# Tuning a minibinder against a DUF2285 protein

The target was a DUF2285 domain-containing protein from Sphingomonadaceae, possibly a single domain of it. Its binding site was a mostly helical, largely hydrophobic surface with adjoining loops and some acidic residues.

Target sequence: MRIKMSEVMDVAPGVGTSVTDYDRRHLALYAALLDADAAQTCWREAAATLMHLDPSNEKAEVCWKSHLERARWIVGDGLADAVAMFGSGSASSA

Starting binder sequence: SKGERMANEAVRMWRELQDPIETQGLSEEEVHHLRMEQRFIVRMIEGTAEQHGMNAQEYIPKN

Predicted structure:
């Protein structure tokens, strides 16, 4: 069973930090955030619909922004790290 | 080449999520989740190809 309700942390792993199992469990969320950002969806709508956050809570903007920046890093400067971590052991922990 | 190895690894990840054993008996919502994961992997393939001067189209799985 692949569809699990993984907990979304208040702040994603820091940009530049090695890819982790947390990232592996949230690829669908990362894809959705990147798609919404490309479509210029406002962050309040993205946070509410994709992350199930209350946009009136100041923590919601930080949560949304950190995960979006994490996703961007993984598909950009973090690509080699992500491929190495995910590809060499498809289910292995990092 | 490094870029080719990276792209091939990503394609392998994509194909694992396509495996009928992994999708057997899943609801439409669960399949959608897997397809979103695959969508992220396609972005990884595209990024790899761009960084290494490769043609992403040659690596992106069709199904």
């Amino acid at each position: 069973m692949r569809i699990k309700m993984s907990e979304v942390m208040d702040v994603a792993p820091g940009v530049g930090t090695s890819v982790t199992d947390y990232d592996r469990r949230h690829l669908a969320l990362y894809a959705a955030l990147l798609d919404a950002d490309a479509a210029q969806t406002c962050w309040r709508e993205a946070a509410a619909t994709l992350m199930h956050l209350d946009p009136s809570n100041e923590k919601a903007e930080v949560c949304w922004k950190s995960h979006l920046e994490r996703a961007r890093w993984i598909v950009g400067d973090g690509l080699a790290d992500a491929v190495a971590m995910f590809g060499s052991g498809s289910a292995s922990s990092a | 080449s490094k870029g080719e190895r990276m792209a091939n690894e990503a394609v392998r990840m994509w194909r694992e999520l396509q495996d009928p054993i992994e999708t057997q008996g899943l609801s439409e919502e669960e399949v959608h989740h897997l397809r979103m994961e695959q969508r992220f992997i396609v972005r990884m393939i595209e990024g790899t190809a761009e960084q290494h001067g490769m043609n992403a189209q040659e690596y992106i799985p069709k199904n």

The 63-residue minibinder met this site with two helices. Each design was made from the baseline, the best binder so far. All structures and binding changes here were computational predictions, not experimental observations.

## 1. Glu9 to Gln

Glu9, on the binder's first helix, rested against target Val83 and Gly87. With Gln there, the design was predicted to bind about as well, and the baseline stayed. Gln9 kept only the Val83 contact, suggesting that the negative charge mattered little.

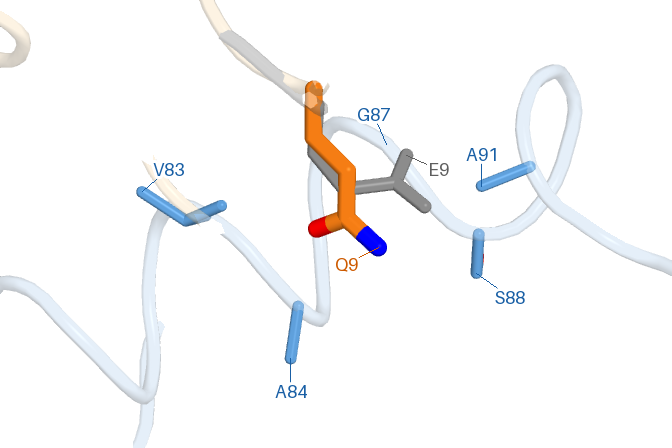
Binder Glu9 to Gln, with the old side chain gray, the new one orange, and target residues, including Val83 and Gly87, blue. The close-ups each come from a single predicted structure, whose polar contacts are dashed; the text counts only contacts that most of the models share.

## 2. Leu17 to Phe and Leu34 to Trp

Binder Leu17, on the first helix, and Leu34, on the second, had no steady contact with the target. Making both aromatic was expected to give a far weaker binder, and neither substitution was kept.

Phe17 only grazed target Arg24, Trp34 found no partner, and binder His33 lost contact with target Ile3. The larger rings may have disturbed how the helices sat, but their effects were not separated.

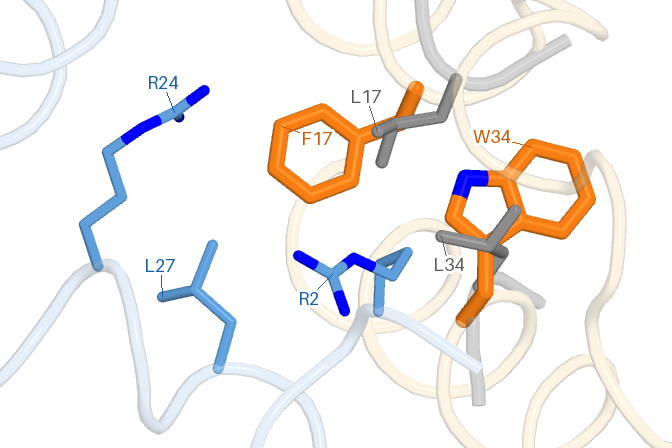
Binder Leu17 to Phe and Leu34 to Trp, with target Arg2, Arg24 and Leu27.

## 3. Gln51 to Lys

Gln51, on the binder's second helix, hydrogen-bonded to the backbone of target Gly76. The Lys design was predicted to bind worse and was dropped. Lys51 kept that bond and added a salt bridge to target Asp77, so the contacts did not explain the decline.

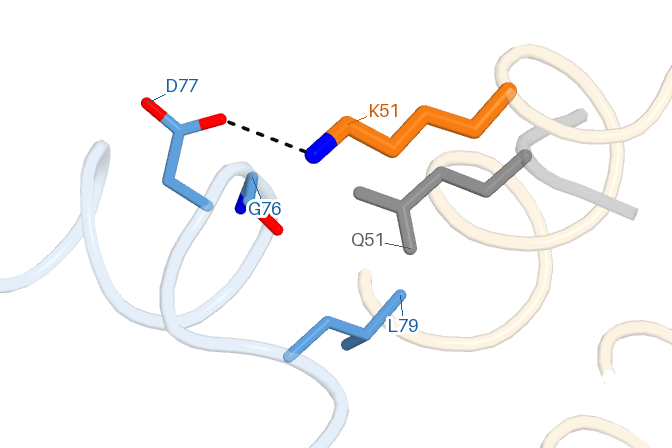
Binder Gln51 to Lys, with target Gly76, Asp77 and Leu79.

## 4. Glu9 to Arg and Gln51 to Trp

Binder Glu9 lay against target Val83 and Gly87, while Gln51 bonded to target Gly76. With Arg and Trp in their places, the design was less likely to bind, by the model, and was set aside.

Arg9 kept both contacts, but Trp51 made no lasting one, and binder Met6 lost target Leu79. The missing hydrogen bond or packing may have contributed, though neither substitution was tested alone.

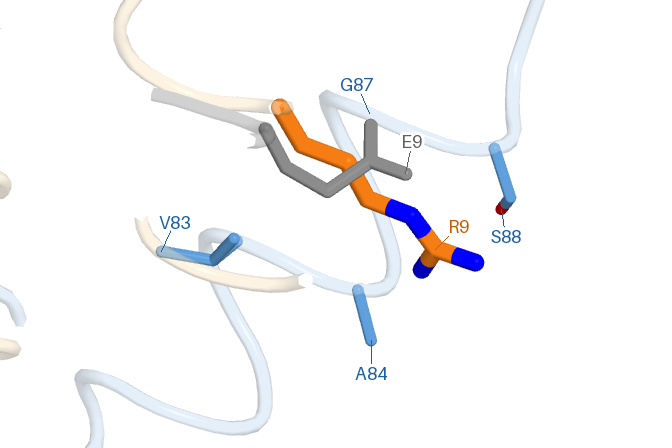
Binder Glu9 to Arg, with target Val83, Ala84, Gly87 and Ser88.

## 5. His33 to Val

His33, on the binder's second helix, touched target Ile3 and Ala28. Val left predicted binding about the same and was not adopted. It touched target Ile3 and Lys4, while binder Glu30 lost its contact with target Ile3. This edge of the interface seemed to tolerate rearrangement.

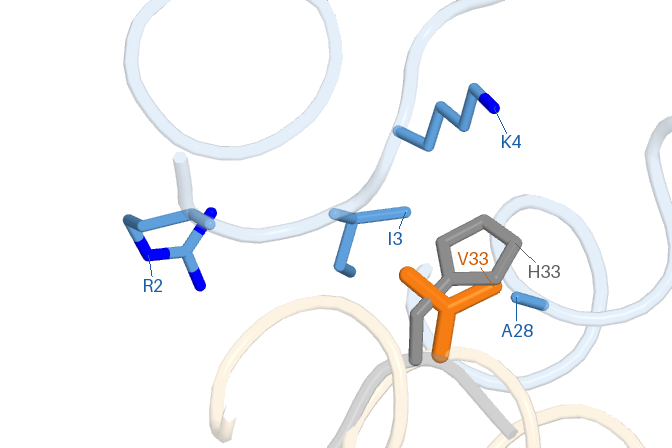
Binder His33 to Val, with target Ile3, Lys4 and Ala28.

## 6. Arg39 to Lys

Arg39, on the binder's second helix, formed a salt bridge with target Asp35. The Lys design was expected to be a comparable binder, so Arg stayed. Lys39 preserved the bridge, although binder Met13 lost target Gly87. Either positive side chain apparently suited this acidic partner.

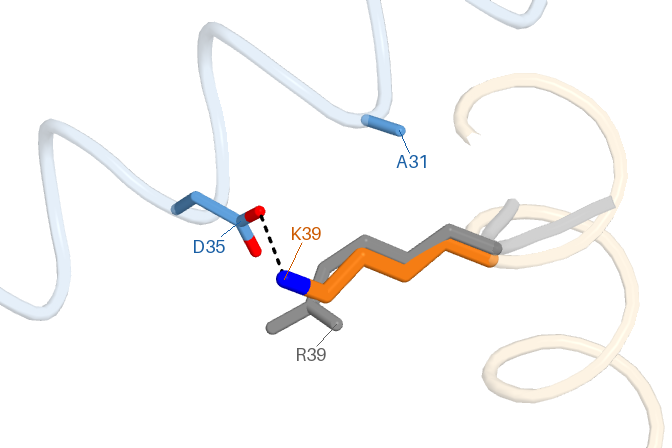
Binder Arg39 to Lys, with target Ala31 and Asp35.

## 7. Arg39 to Lys and Phe40 to His

Binder Arg39 paired with target Asp35, and its neighbor Phe40 nestled among target Leu27, Tyr30, Ala31, Leu34, Ile74 and Val75. With Lys and His, the design was predicted to bind far worse and was discarded.

The model could not place this binder with confidence. Since Lys39 alone had been tolerated, His40 was the likely cause: its smaller, polar ring would be a poor match for a hydrophobic pocket.

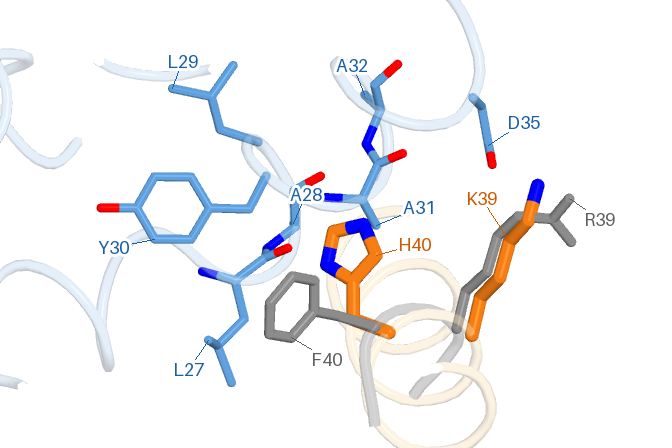
Binder Arg39 to Lys and Phe40 to His, overlaid on the baseline pose, with target Leu27, Tyr30, Ala31 and Asp35.

## 8. Met13 to Asp and Leu17 to Tyr

On the binder's first helix, Met13 lay against target Phe86 and Gly87, while Leu17 had no regular partner. Substituting Asp and Tyr made the design much less likely to bind, by the model, so the baseline held.

Asp13 retained only target Phe86, and Tyr17 reached target Leu27. A charge beside a hydrophobic ring could have been costly, as could extra bulk at position 17.

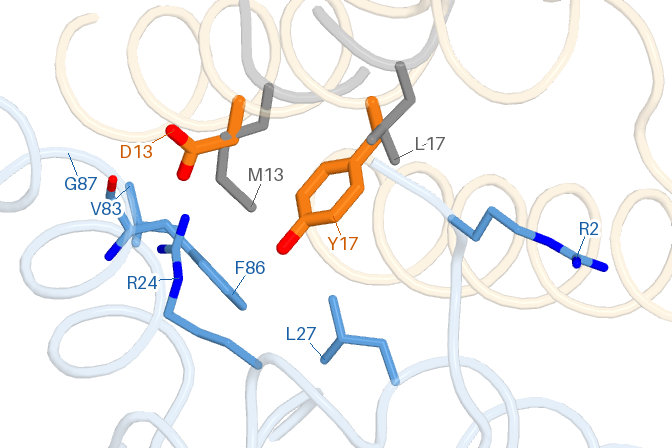
Binder Met13 to Asp and Leu17 to Tyr, with target Leu27, Phe86 and Gly87.

## 9. Thr48 to Trp

Thr48, on the binder's second helix, just brushed target Leu79. The Trp design was expected to be a weaker binder and was not kept. Yet Trp48 packed against target Leu79 and Ala80, and binder Phe40 gained target Ala71. The added contacts did not account for the result; the large ring may have strained the fit.

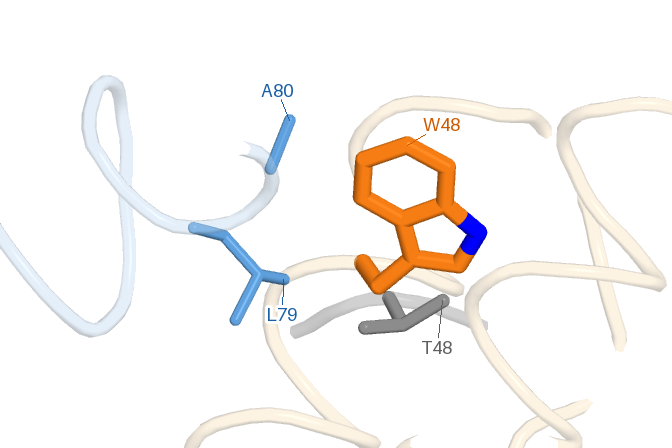
Binder Thr48 to Trp, with target Leu79 and Ala80.

## 10. Leu17 to Ile

Binder Leu17 made no lasting contact with the target. With its isomer Ile, the design was predicted to bind better and became the baseline. Ile17 had no steady partner either, so contacts offered no explanation. Branching nearer the backbone might have adjusted the binder's own packing.

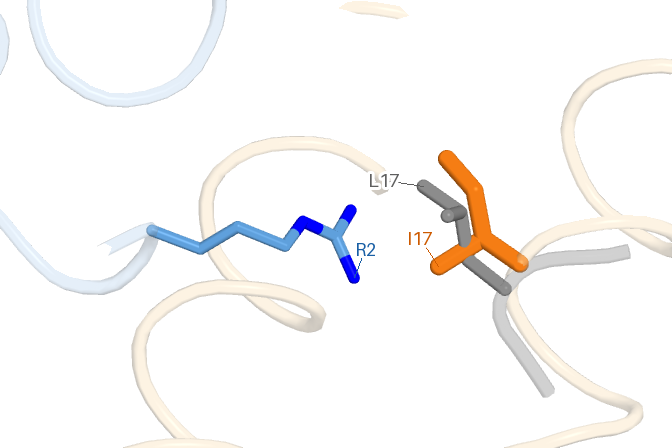
Binder Leu17 to Ile, with target Arg2.

## 11. Arg12 to Lys

Arg12, on the binder's first helix, hydrogen-bonded to the backbone of target Gly87. The Lys design was about as likely to bind as the new baseline, by the model, and Arg remained. Lys12 lost the bond and only skimmed target Ser88, suggesting that this bond contributed little.

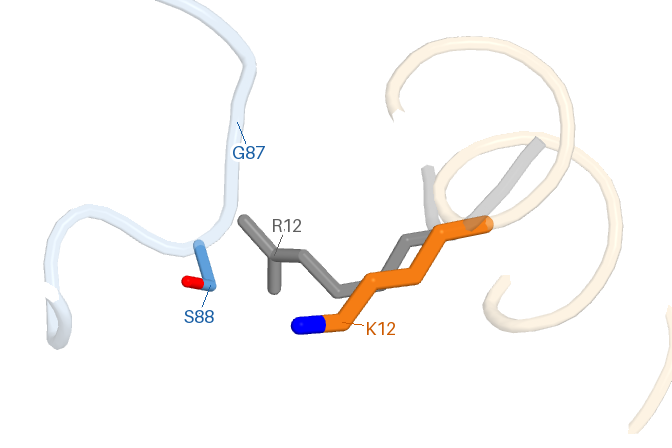
Binder Arg12 to Lys, with target Gly87 and Ser88.

## 12. Phe40 to Ile and Met44 to Asp

Binder Phe40 occupied the hydrophobic pocket, and Met44, a turn further along, touched target Leu79, Ala82, Val83 and Phe86. With Ile and Asp, the design was expected to be a much weaker binder and was dropped.

No reliable bound arrangement emerged. Ile may have underfilled the pocket, and Asp would have brought a charge onto a nonpolar patch, but their shares of the loss were unknown.

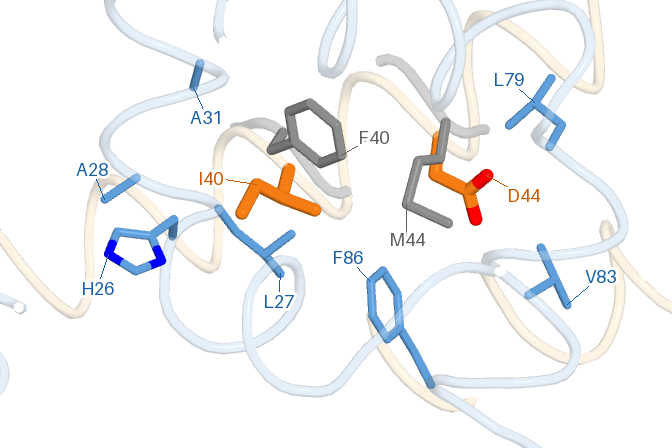
Binder Phe40 to Ile and Met44 to Asp, overlaid on the baseline pose, with target Leu27, Ala31, Leu79, Val83 and Phe86.

## 13. Glu9 to Leu and Glu29 to Pro

In this baseline, binder Glu9 touched target Val83, while Glu29, on the second helix, had no steady partner. With Leu and Pro, the design was predicted to bind about equally well, and neither was carried forward.

Leu9 still touched target Val83, and Pro29 stayed out of contact. Proline often disrupts helices, but its place early in this one may have made it tolerable.

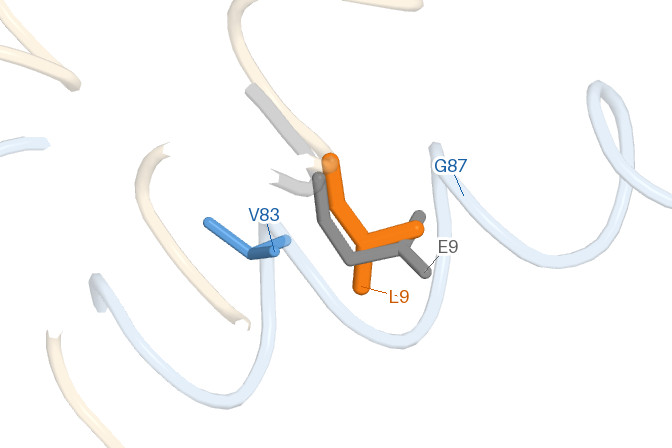
Binder Glu9 to Leu, with target Val83 and Gly87.

## 14. Gln51 to His

Binder Gln51 made its hydrogen bond to the backbone of target Gly76. With His, the design was less likely to bind, by the model, so Gln stayed. His51 had no stable contact. Losing the bond may have mattered, but Lys had kept it and also fared worse, hinting that Gln's shape and neutrality counted too.

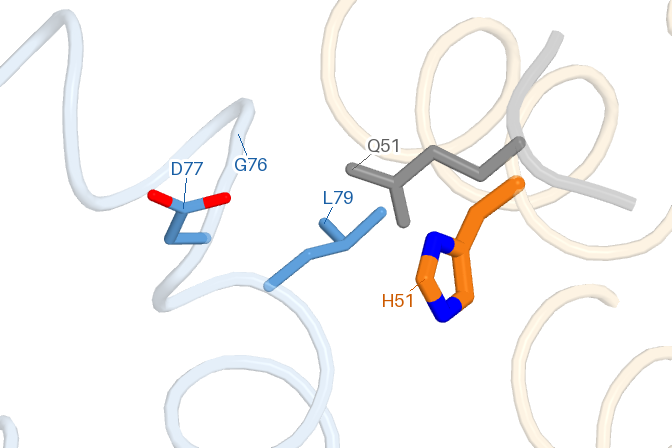
Binder Gln51 to His, with target Gly76, Asp77 and Leu79.

## 15. Glu16 to Lys and Arg43 to Tyr

Glu16, on the binder's first helix, had no steady contact; Arg43, on the second, touched target Leu34 and formed a salt bridge with target Asp35. With Lys and Tyr, the design was expected to be a stronger binder and became the baseline.

Lys16 only brushed target Ser88. Tyr43 packed against target Leu34 and Val75 and hydrogen-bonded to both the backbone and side chain of target Asp35. Its ring plausibly suited the hydrophobic surface while its hydroxyl kept a polar link, though neither substitution was tested separately.

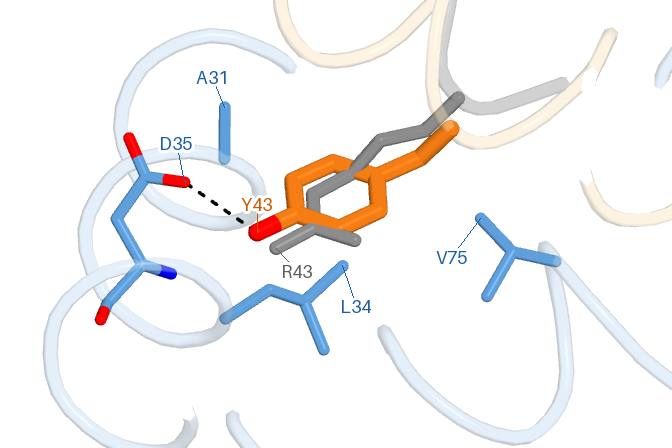
Binder Arg43 to Tyr, with target Leu34, Asp35 and Val75.

## 16. Met6 to Tyr and Glu9 to Arg

On the binder's first helix, Met6 covered target Leu79, Ala80 and Val83. Glu9 now touched target Val83 and Gly87 and hydrogen-bonded to the backbone of target Ser88. With Tyr and Arg, the design was predicted to bind worse and was set aside.

Tyr6 lost target Leu79, and Arg9 kept only target Val83. Binder Phe40 gained target Ala71 and binder Thr48 gained target Leu79, apparently without compensating. Either substitution could have been responsible.

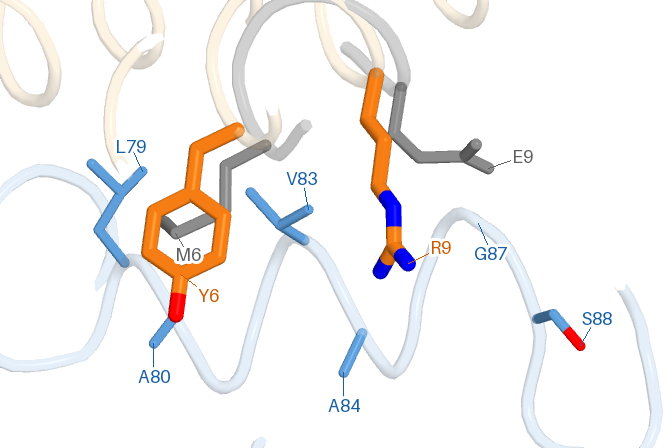
Binder Met6 to Tyr and Glu9 to Arg, with target Leu79, Ala80, Val83, Gly87 and Ser88.

## The best design and its lessons

Design 15 was the best overall. It carried Leu17 to Ile, Glu16 to Lys and Arg43 to Tyr, and was predicted to bind far better than the start, with a confidently modelled interface.

Final binder sequence: SKGERMANEAVRMWRKIQDPIETQGLSEEEVHHLRMEQRFIVYMIEGTAEQHGMNAQEYIPKN

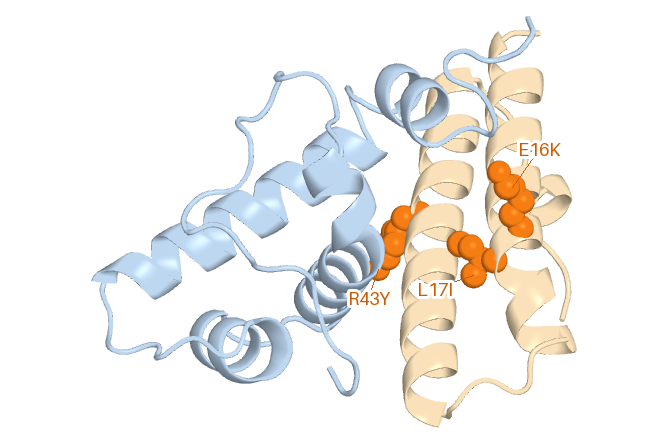
The final complex, with the target pale blue, the binder pale orange, and the substituted binder side chains Lys16, Ile17 and Tyr43 as orange spheres.

The predictions favored a hydrophobic center on the binder: Phe40 in the pocket around target Leu27, Tyr30 and Ile74, with Met6, Met13 and Met44 covering the target stretch from Leu79 to Gly87. Around it, they favored Arg or Lys at binder position 39 facing target Asp35, and Gln51 at the backbone of target Gly76. They also preferred binder Ile17 to Leu, and Tyr43 together with Lys16. Binder positions 9, 12 and 33 tolerated some change, although both designs containing Arg9 fared worse.

The predictions argued most strongly against designs that put polar or charged residues in the hydrophobic center, or aromatic rings at binder position 17, though these always came in paired substitutions. They also disfavored Trp48 and Lys51, whose extra contacts with the target came with weaker predicted binding.